Fitting a two-helix minibinder to an Aha1-like domain

A binder for this site must cover oily and aromatic side chains while accommodating the charges and exposed backbone around them. Burying a greasy surface is generally favorable, but burying a polar group without a partner is costly. The target is an Activator of Hsp90 ATPase homologue 1/2-like C-terminal domain-containing protein from Flavobacteriaceae, and the binder has 65 residues.

Target sequence: MKSVFWKIHLKSSPEVVFGFLSTASGREKFWAEKAPEIDGIILFSFPNRESYEGKILESNTNRVFCLDYFNSKVMFSLEPSKNNGTDLTLTNEGVPEDEFLEVYSGWVSVLMNLKAAADFQIDLRNHDPDKTWNEKYIDN

Starting binder: MTKEQLEYQSELLELLSEKYPKQVYIKISKKGNKKEAEKVAKEMQKDFSKAIKEIKKAIEEYLKQ

Predicted starting complex, target first:
Amino acid sequence: MKSVFWKIHLKSSPEVVFGFLSTASGREKFWAEKAPEIDGIILFSFPNRESYEGKILESNTNRVFCLDYFNSKVMFSLEPSKNNGTDLTLTNEGVPEDEFLEVYSGWVSVLMNLKAAADFQIDLRNHDPDKTWNEKYIDN
Amino acid sequence: MTKEQLEYQSELLELLSEKYPKQVYIKISKKGNKKEAEKVAKEMQKDFSKAIKEIKKAIEEYLKQ
């Protein structure tokens, strides 16, 4: 098992960024096509017709958002930074070794979508079920 | 990881480093702020370059096994 670790600076405040992570409408702007929450479980639906029910493990307002995600653990840690921005740390623990490079690279795409959505109100994704990550479309 | 999977990762890295900064620039430029678009594209390119460097290191470590 391997751990993914990324850091990214966002111009948006921790409150704004936490809203993108902790709400269905926020997650649907960068992370998944649908991502409602029912009883502490996020119901992810992706363009490639994959779905996953991820339990929220920790939600510390404006500081930490942590969930079960594809039988691994994902944690977003938010720290206030310069000019009312956020330094976000992503950790994904329990990634199988044969999936690590794909997951490592996939998080770069997701984090850049988050940056585009939060800082610039831009959606970089193609929203095409025939142009998915599995088919080498990085903007899915 | 198979050779095919590694080639796929290398191709994704190239697309991420070249395609995403251009997409950001194009979409921001539609809002009529050319100087902002240039700054954002440079910022995104820096972020992608750092990420690409780290992923290349991970691929190299895998190949040494």

All structures and outcomes here are computed predictions, with no binding measurements behind them. Each trial makes one or more swaps in the parent sequence, meaning the best binder so far.

Problem: What does L13D+E43R+E54S do to the starting binder?

Solution: It underperforms badly in silico and has no reliable pose. In the parent, L13 grazes target S105, E43 pairs with target K11, and E54 lies against target W6. Arginine beside that lysine could turn attraction into repulsion, and serine offers the tryptophan little surface, but the swaps cannot be judged separately.

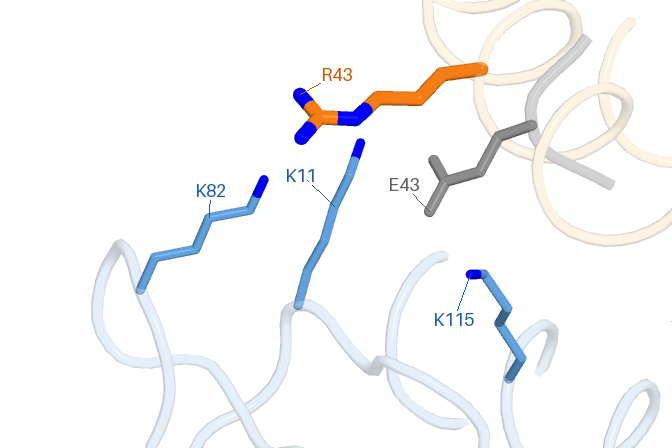
E43R near target K11, K82 and K115, with the variant overlaid on the parent's pose; old side chains are gray, new ones orange and target residues blue. Dashes in these pictures mark polar contacts in a single prediction; the text counts only contacts that most of the models share.

Problem: How does S10L+K31R+I55Q compare with the start?

Solution: This trial also underperforms by a wide margin, with no dependable placement. The parent's S10 has no lasting contact, K31 hydrogen-bonds to the backbone of target F120, and I55 nestles among target W6, Y104 and S105. A polar amide in that largely aromatic niche is a plausible culprit.

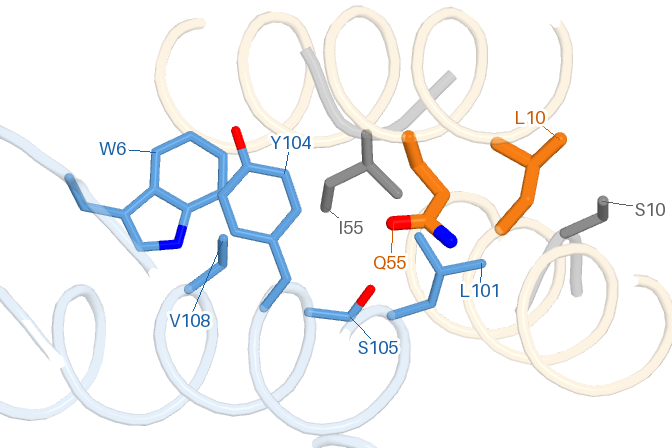
I55Q and S10L, overlaid on the parent's pose, with target W6, L101, Y104, S105 and V108.

Problem: What happens with K31V alone, in the first helix?

Solution: It performs on par with the parent in silico and is not kept. Valine gives up the hydrogen bond to target F120 and only brushes target I122, while binder M44 gains contact with F120. The bond seems dispensable, or the new packing offsets it.

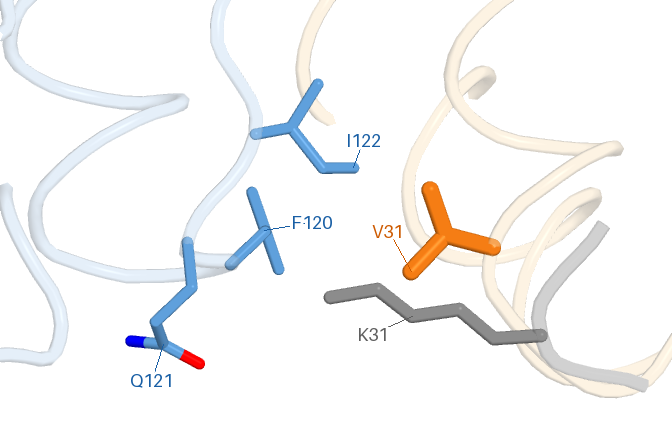
K31V with target F120, Q121 and I122.

Problem: And Y8I, near the start of that helix?

Solution: Again the result is level, so the parent stays. Tyrosine rests against target K136, whereas isoleucine finds no stable partner. Elsewhere, binder A51 and E54 leave target W6 and I55 gains target V108, among other shifts. The ring at position 8 appears unnecessary here.

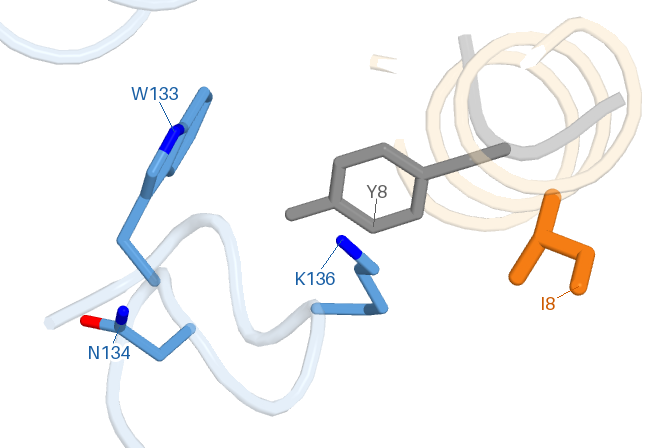
Y8I with target W133, N134 and K136.

Problem: What comes of K27E+F48Y, one swap in each helix?

Solution: The pair matches the parent in silico and is set aside. Glutamate still leans on target I122 but loses lysine's hydrogen bond to the backbone of target D123. Tyrosine keeps phenylalanine's contact with target M112, though not with V108. Retaining a ring may be why the change at 48 is tolerated.

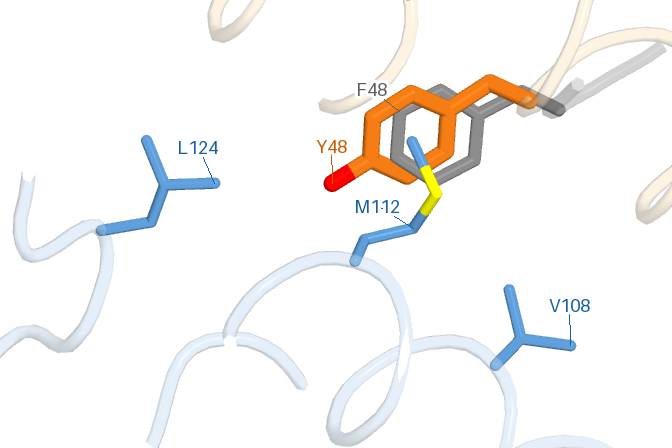
F48Y with target V108, M112 and L124.

Problem: How does the second helix take E54K+I55W?

Solution: The variant underperforms, and its position on the target is uncertain. Both original residues touch target W6, with I55 also reaching Y104 and S105. Tryptophan is hydrophobic but may be too bulky for that space, although the charge reversal at 54 could also matter.

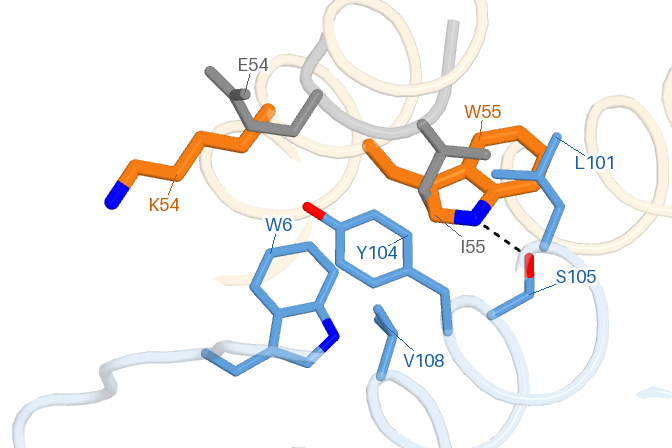
I55W and E54K with target W6, L101, Y104, S105 and V108.

Problem: What about E11Q+K19L+I55V?

Solution: These swaps underperform in silico and leave the pose unresolved. In the parent, E11 forms a salt bridge with target K136, and K19 sits just within reach of target D139. Two complementary charges disappear while valine trims a carbon from the side chain beside target W6, and any of these could contribute.

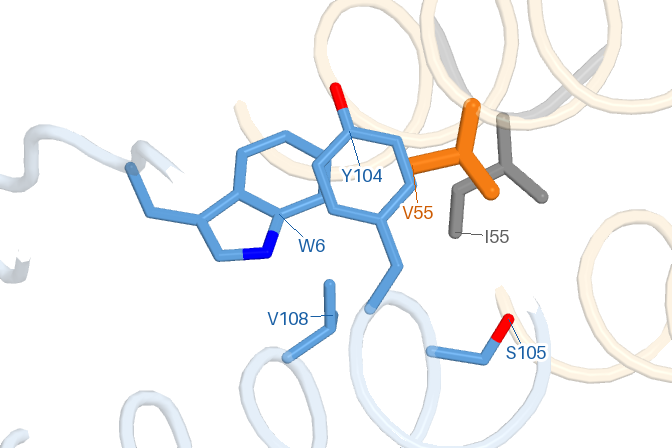
I55V, overlaid on the parent's pose, with target W6, Y104, S105 and V108.

Problem: How do the conservative swaps Y8F+E11D fare?

Solution: They underperform, with no trustworthy pose. Both original side chains meet target K136. Since Y8I is tolerated, suspicion falls on aspartate, which has less reach than glutamate and favors helices less, but it is not tested alone.

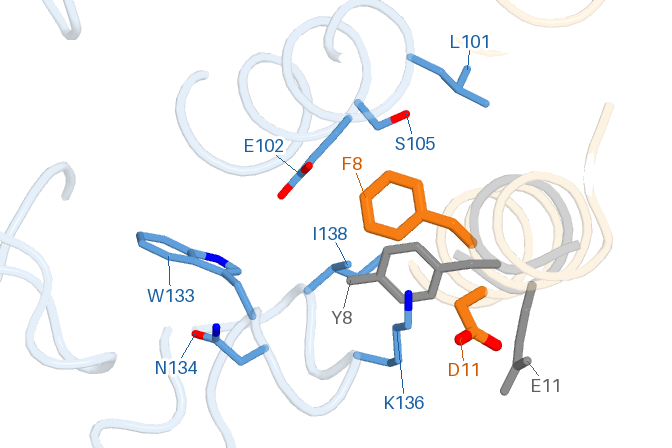
Y8F and E11D with target L101, E102, S105, W133, N134, K136 and I138.

Problem: What does Q9H+V40A+E54M bring?

Solution: It outperforms the parent by a wide margin in silico and becomes the new parent sequence. Histidine keeps glutamine's contact with target L101 and adds E102. Alanine still touches target F120, and methionine still touches target W6. A flexible, nonpolar methionine should suit an indole ring better than glutamate does, but the credit belongs to the three swaps together.

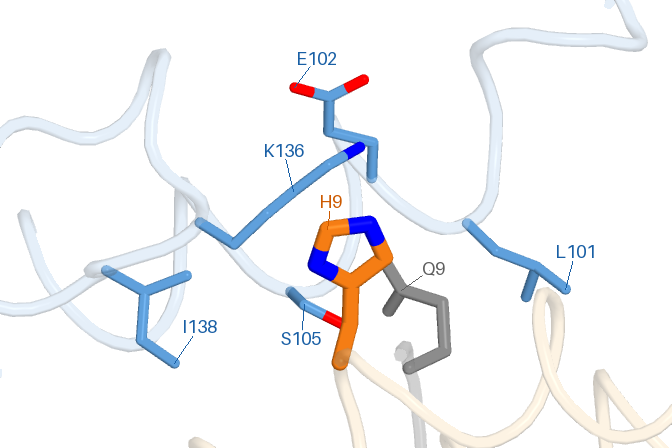
Q9H with target L101, E102, S105, K136 and I138.

Problem: On this new parent, what follows from A40L+I55N+A58F?

Solution: The trial underperforms severely, and the model cannot place it with confidence. In the parent, A40 meets target F120, I55 meets target S105 and V108, and A58 meets target Y104. Enlarging both alanines may crowd those rings, while asparagine makes a hydrophobic position polar.

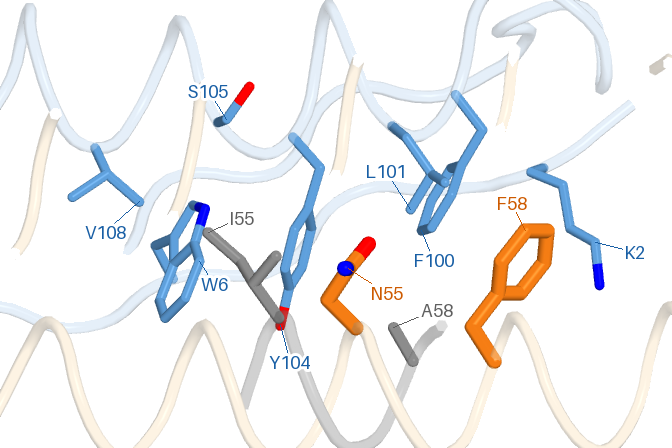
I55N and A58F with target K2, W6, F100, L101, Y104, S105 and V108.

Problem: How does H9L+L12Y+M54L compare?

Solution: It underperforms in silico. Leucine at 9 loses target E102 and only skims L101 and S105. Tyrosine at 12 keeps target I138 and adds Y137, and leucine at 54 stays on target W6. Binder K19 also loses its salt bridge to target D139. The weakened contact at 9 may contribute, though no swap is isolated.

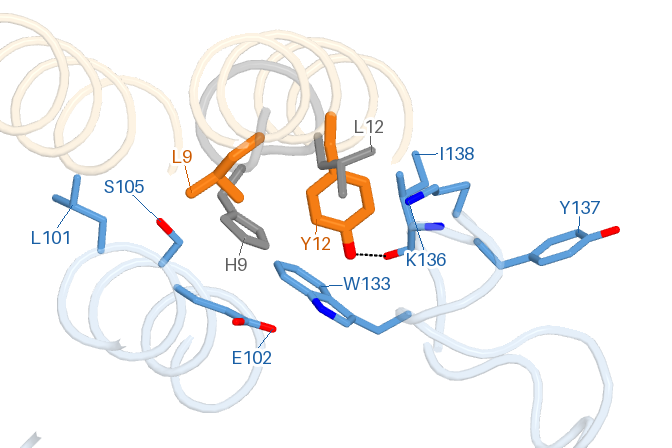
H9L and L12Y with target L101, E102, S105, W133, K136, Y137 and I138.

Problem: What is the effect of Y20K+K27Q, both in the first helix?

Solution: The parent outperforms this variant. Y20 lies across target L124 and D139, whereas lysine makes only a hydrogen bond to the L124 backbone, and the bridge from binder K19 to D139 vanishes. Glutamine at 27 preserves lysine's contacts with target I122 and D123, so losing the broad ring is the likelier cause.

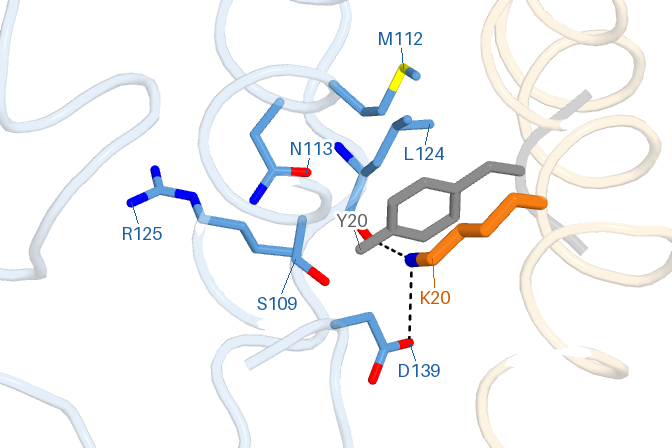
Y20K with target S109, M112, N113, L124, R125 and D139.

Problem: What does K31R do by itself?

Solution: It outperforms the parent in silico and is carried forward. Arginine keeps the hydrogen bond to the backbone of target F120, adds another to that of Q121, and rests against Q121. Binder E43 also gains contact with F120. The guanidinium group can donate to neighboring carbonyls at once, which probably explains the gain. This suggests that its companions caused the setback in the second trial.

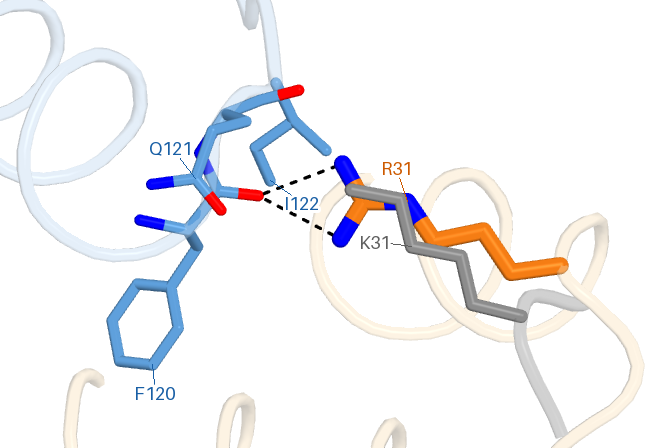
K31R with target F120, Q121 and I122.

Problem: What about another single arginine, F48R, in the second helix?

Solution: This one underperforms heavily. Arginine still touches target M112, but it puts a charge where a ring covered nonpolar surface, which is probably costly. The earlier tolerance of tyrosine fits that reading. The first helix is affected too, as binder Q5 and Y8 lose hydrogen bonds to target E102.

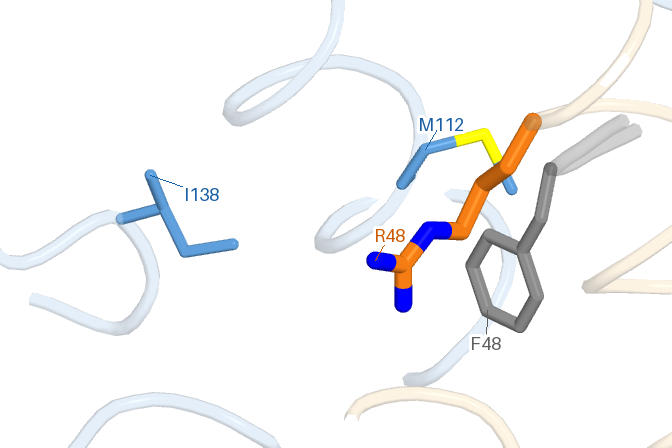
F48R with target M112 and I138.

Problem: How does L12Y+K46E turn out?

Solution: The pair outperforms in silico and becomes the parent sequence. Tyrosine retains leucine's contacts with target S105 and I138, and adds hydrogen bonds to the S105 side chain and the backbone of S105 and G106. Binder L6 and L13 gain packing, while Q5 and Y8 let go of target E102. Position 46 has no stable contact before or after, so tyrosine is the likelier contributor. Context seems to matter, however: alongside H9L+M54L, it made none of these bonds.

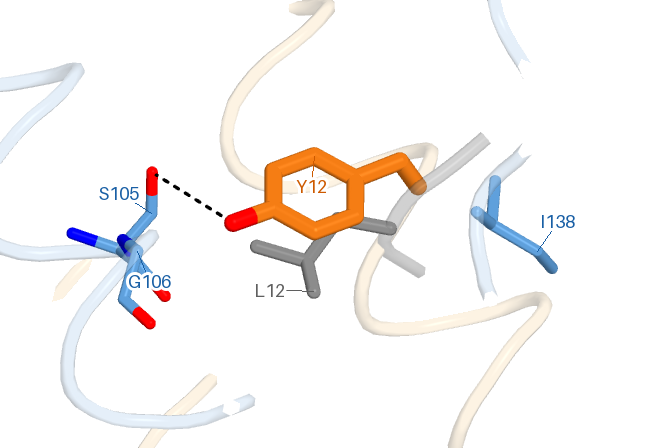
L12Y with target S105, G106 and I138.

Problem: What results from A40V+A58R?

Solution: The variant underperforms sharply in silico. Valine scarcely reaches target F120, which alanine contacts. Arginine replaces alanine's packing against target Y104 with a backbone hydrogen bond and leans on target W6. The whole binder shifts, with H9 leaving target L101 and E102, and Y12 losing its bond to the S105 backbone. The larger side chains may prevent the helices from seating as before.

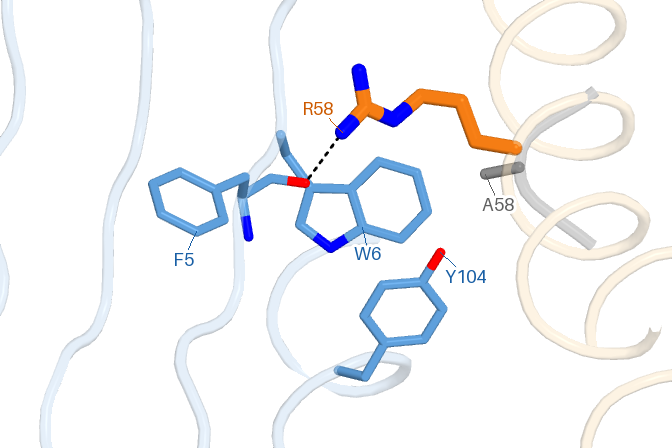
A58R with target F5, W6 and Y104, the old binder overlaid on the new pose.

The best design overall is the starting binder with Q9H+L12Y+K31R+V40A+K46E+E54M. It far outperforms the start in silico, and its interface is predicted with confidence.

Final binder: MTKEQLEYHSEYLELLSEKYPKQVYIKISKRGNKKEAEKAAKEMQEDFSKAIKMIKKAIEEYLKQ

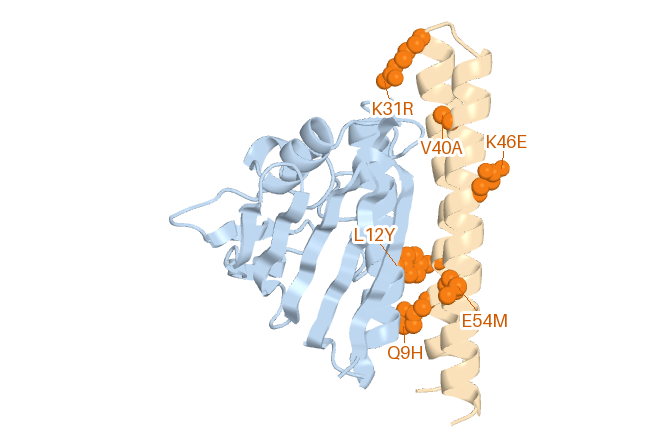
The final complex, with the target pale blue, the binder pale orange and side chains that differ from the start as orange spheres.

The predictions favor a nonpolar stripe along the binder's second helix: a ring at 48 against target V108 and M112, methionine at 54 against target W6, and isoleucine at 55 among target W6, Y104 and S105. Every variant that replaces I55 underperforms, though each carries other swaps. Alanine appears to suit 40 and 58, facing target F120 and Y104, again on evidence from combined swaps.

On the first helix, the predictions favor side chains that pack and offer polar groups: histidine at 9 by target L101 and E102, tyrosine at 12 bonding to target S105 and G106, tyrosine at 20 over target L124 and D139, and arginine at 31 reaching the backbone of target F120 and Q121. At the edges, binder K19 and D47 pair with target D139 and K115, while positions 8 and 27 seem more forgiving. The models argue most directly against arginine at 48, and more tentatively against polar or resized residues at 55, added bulk at 40 and 58, and losing the ring at 20.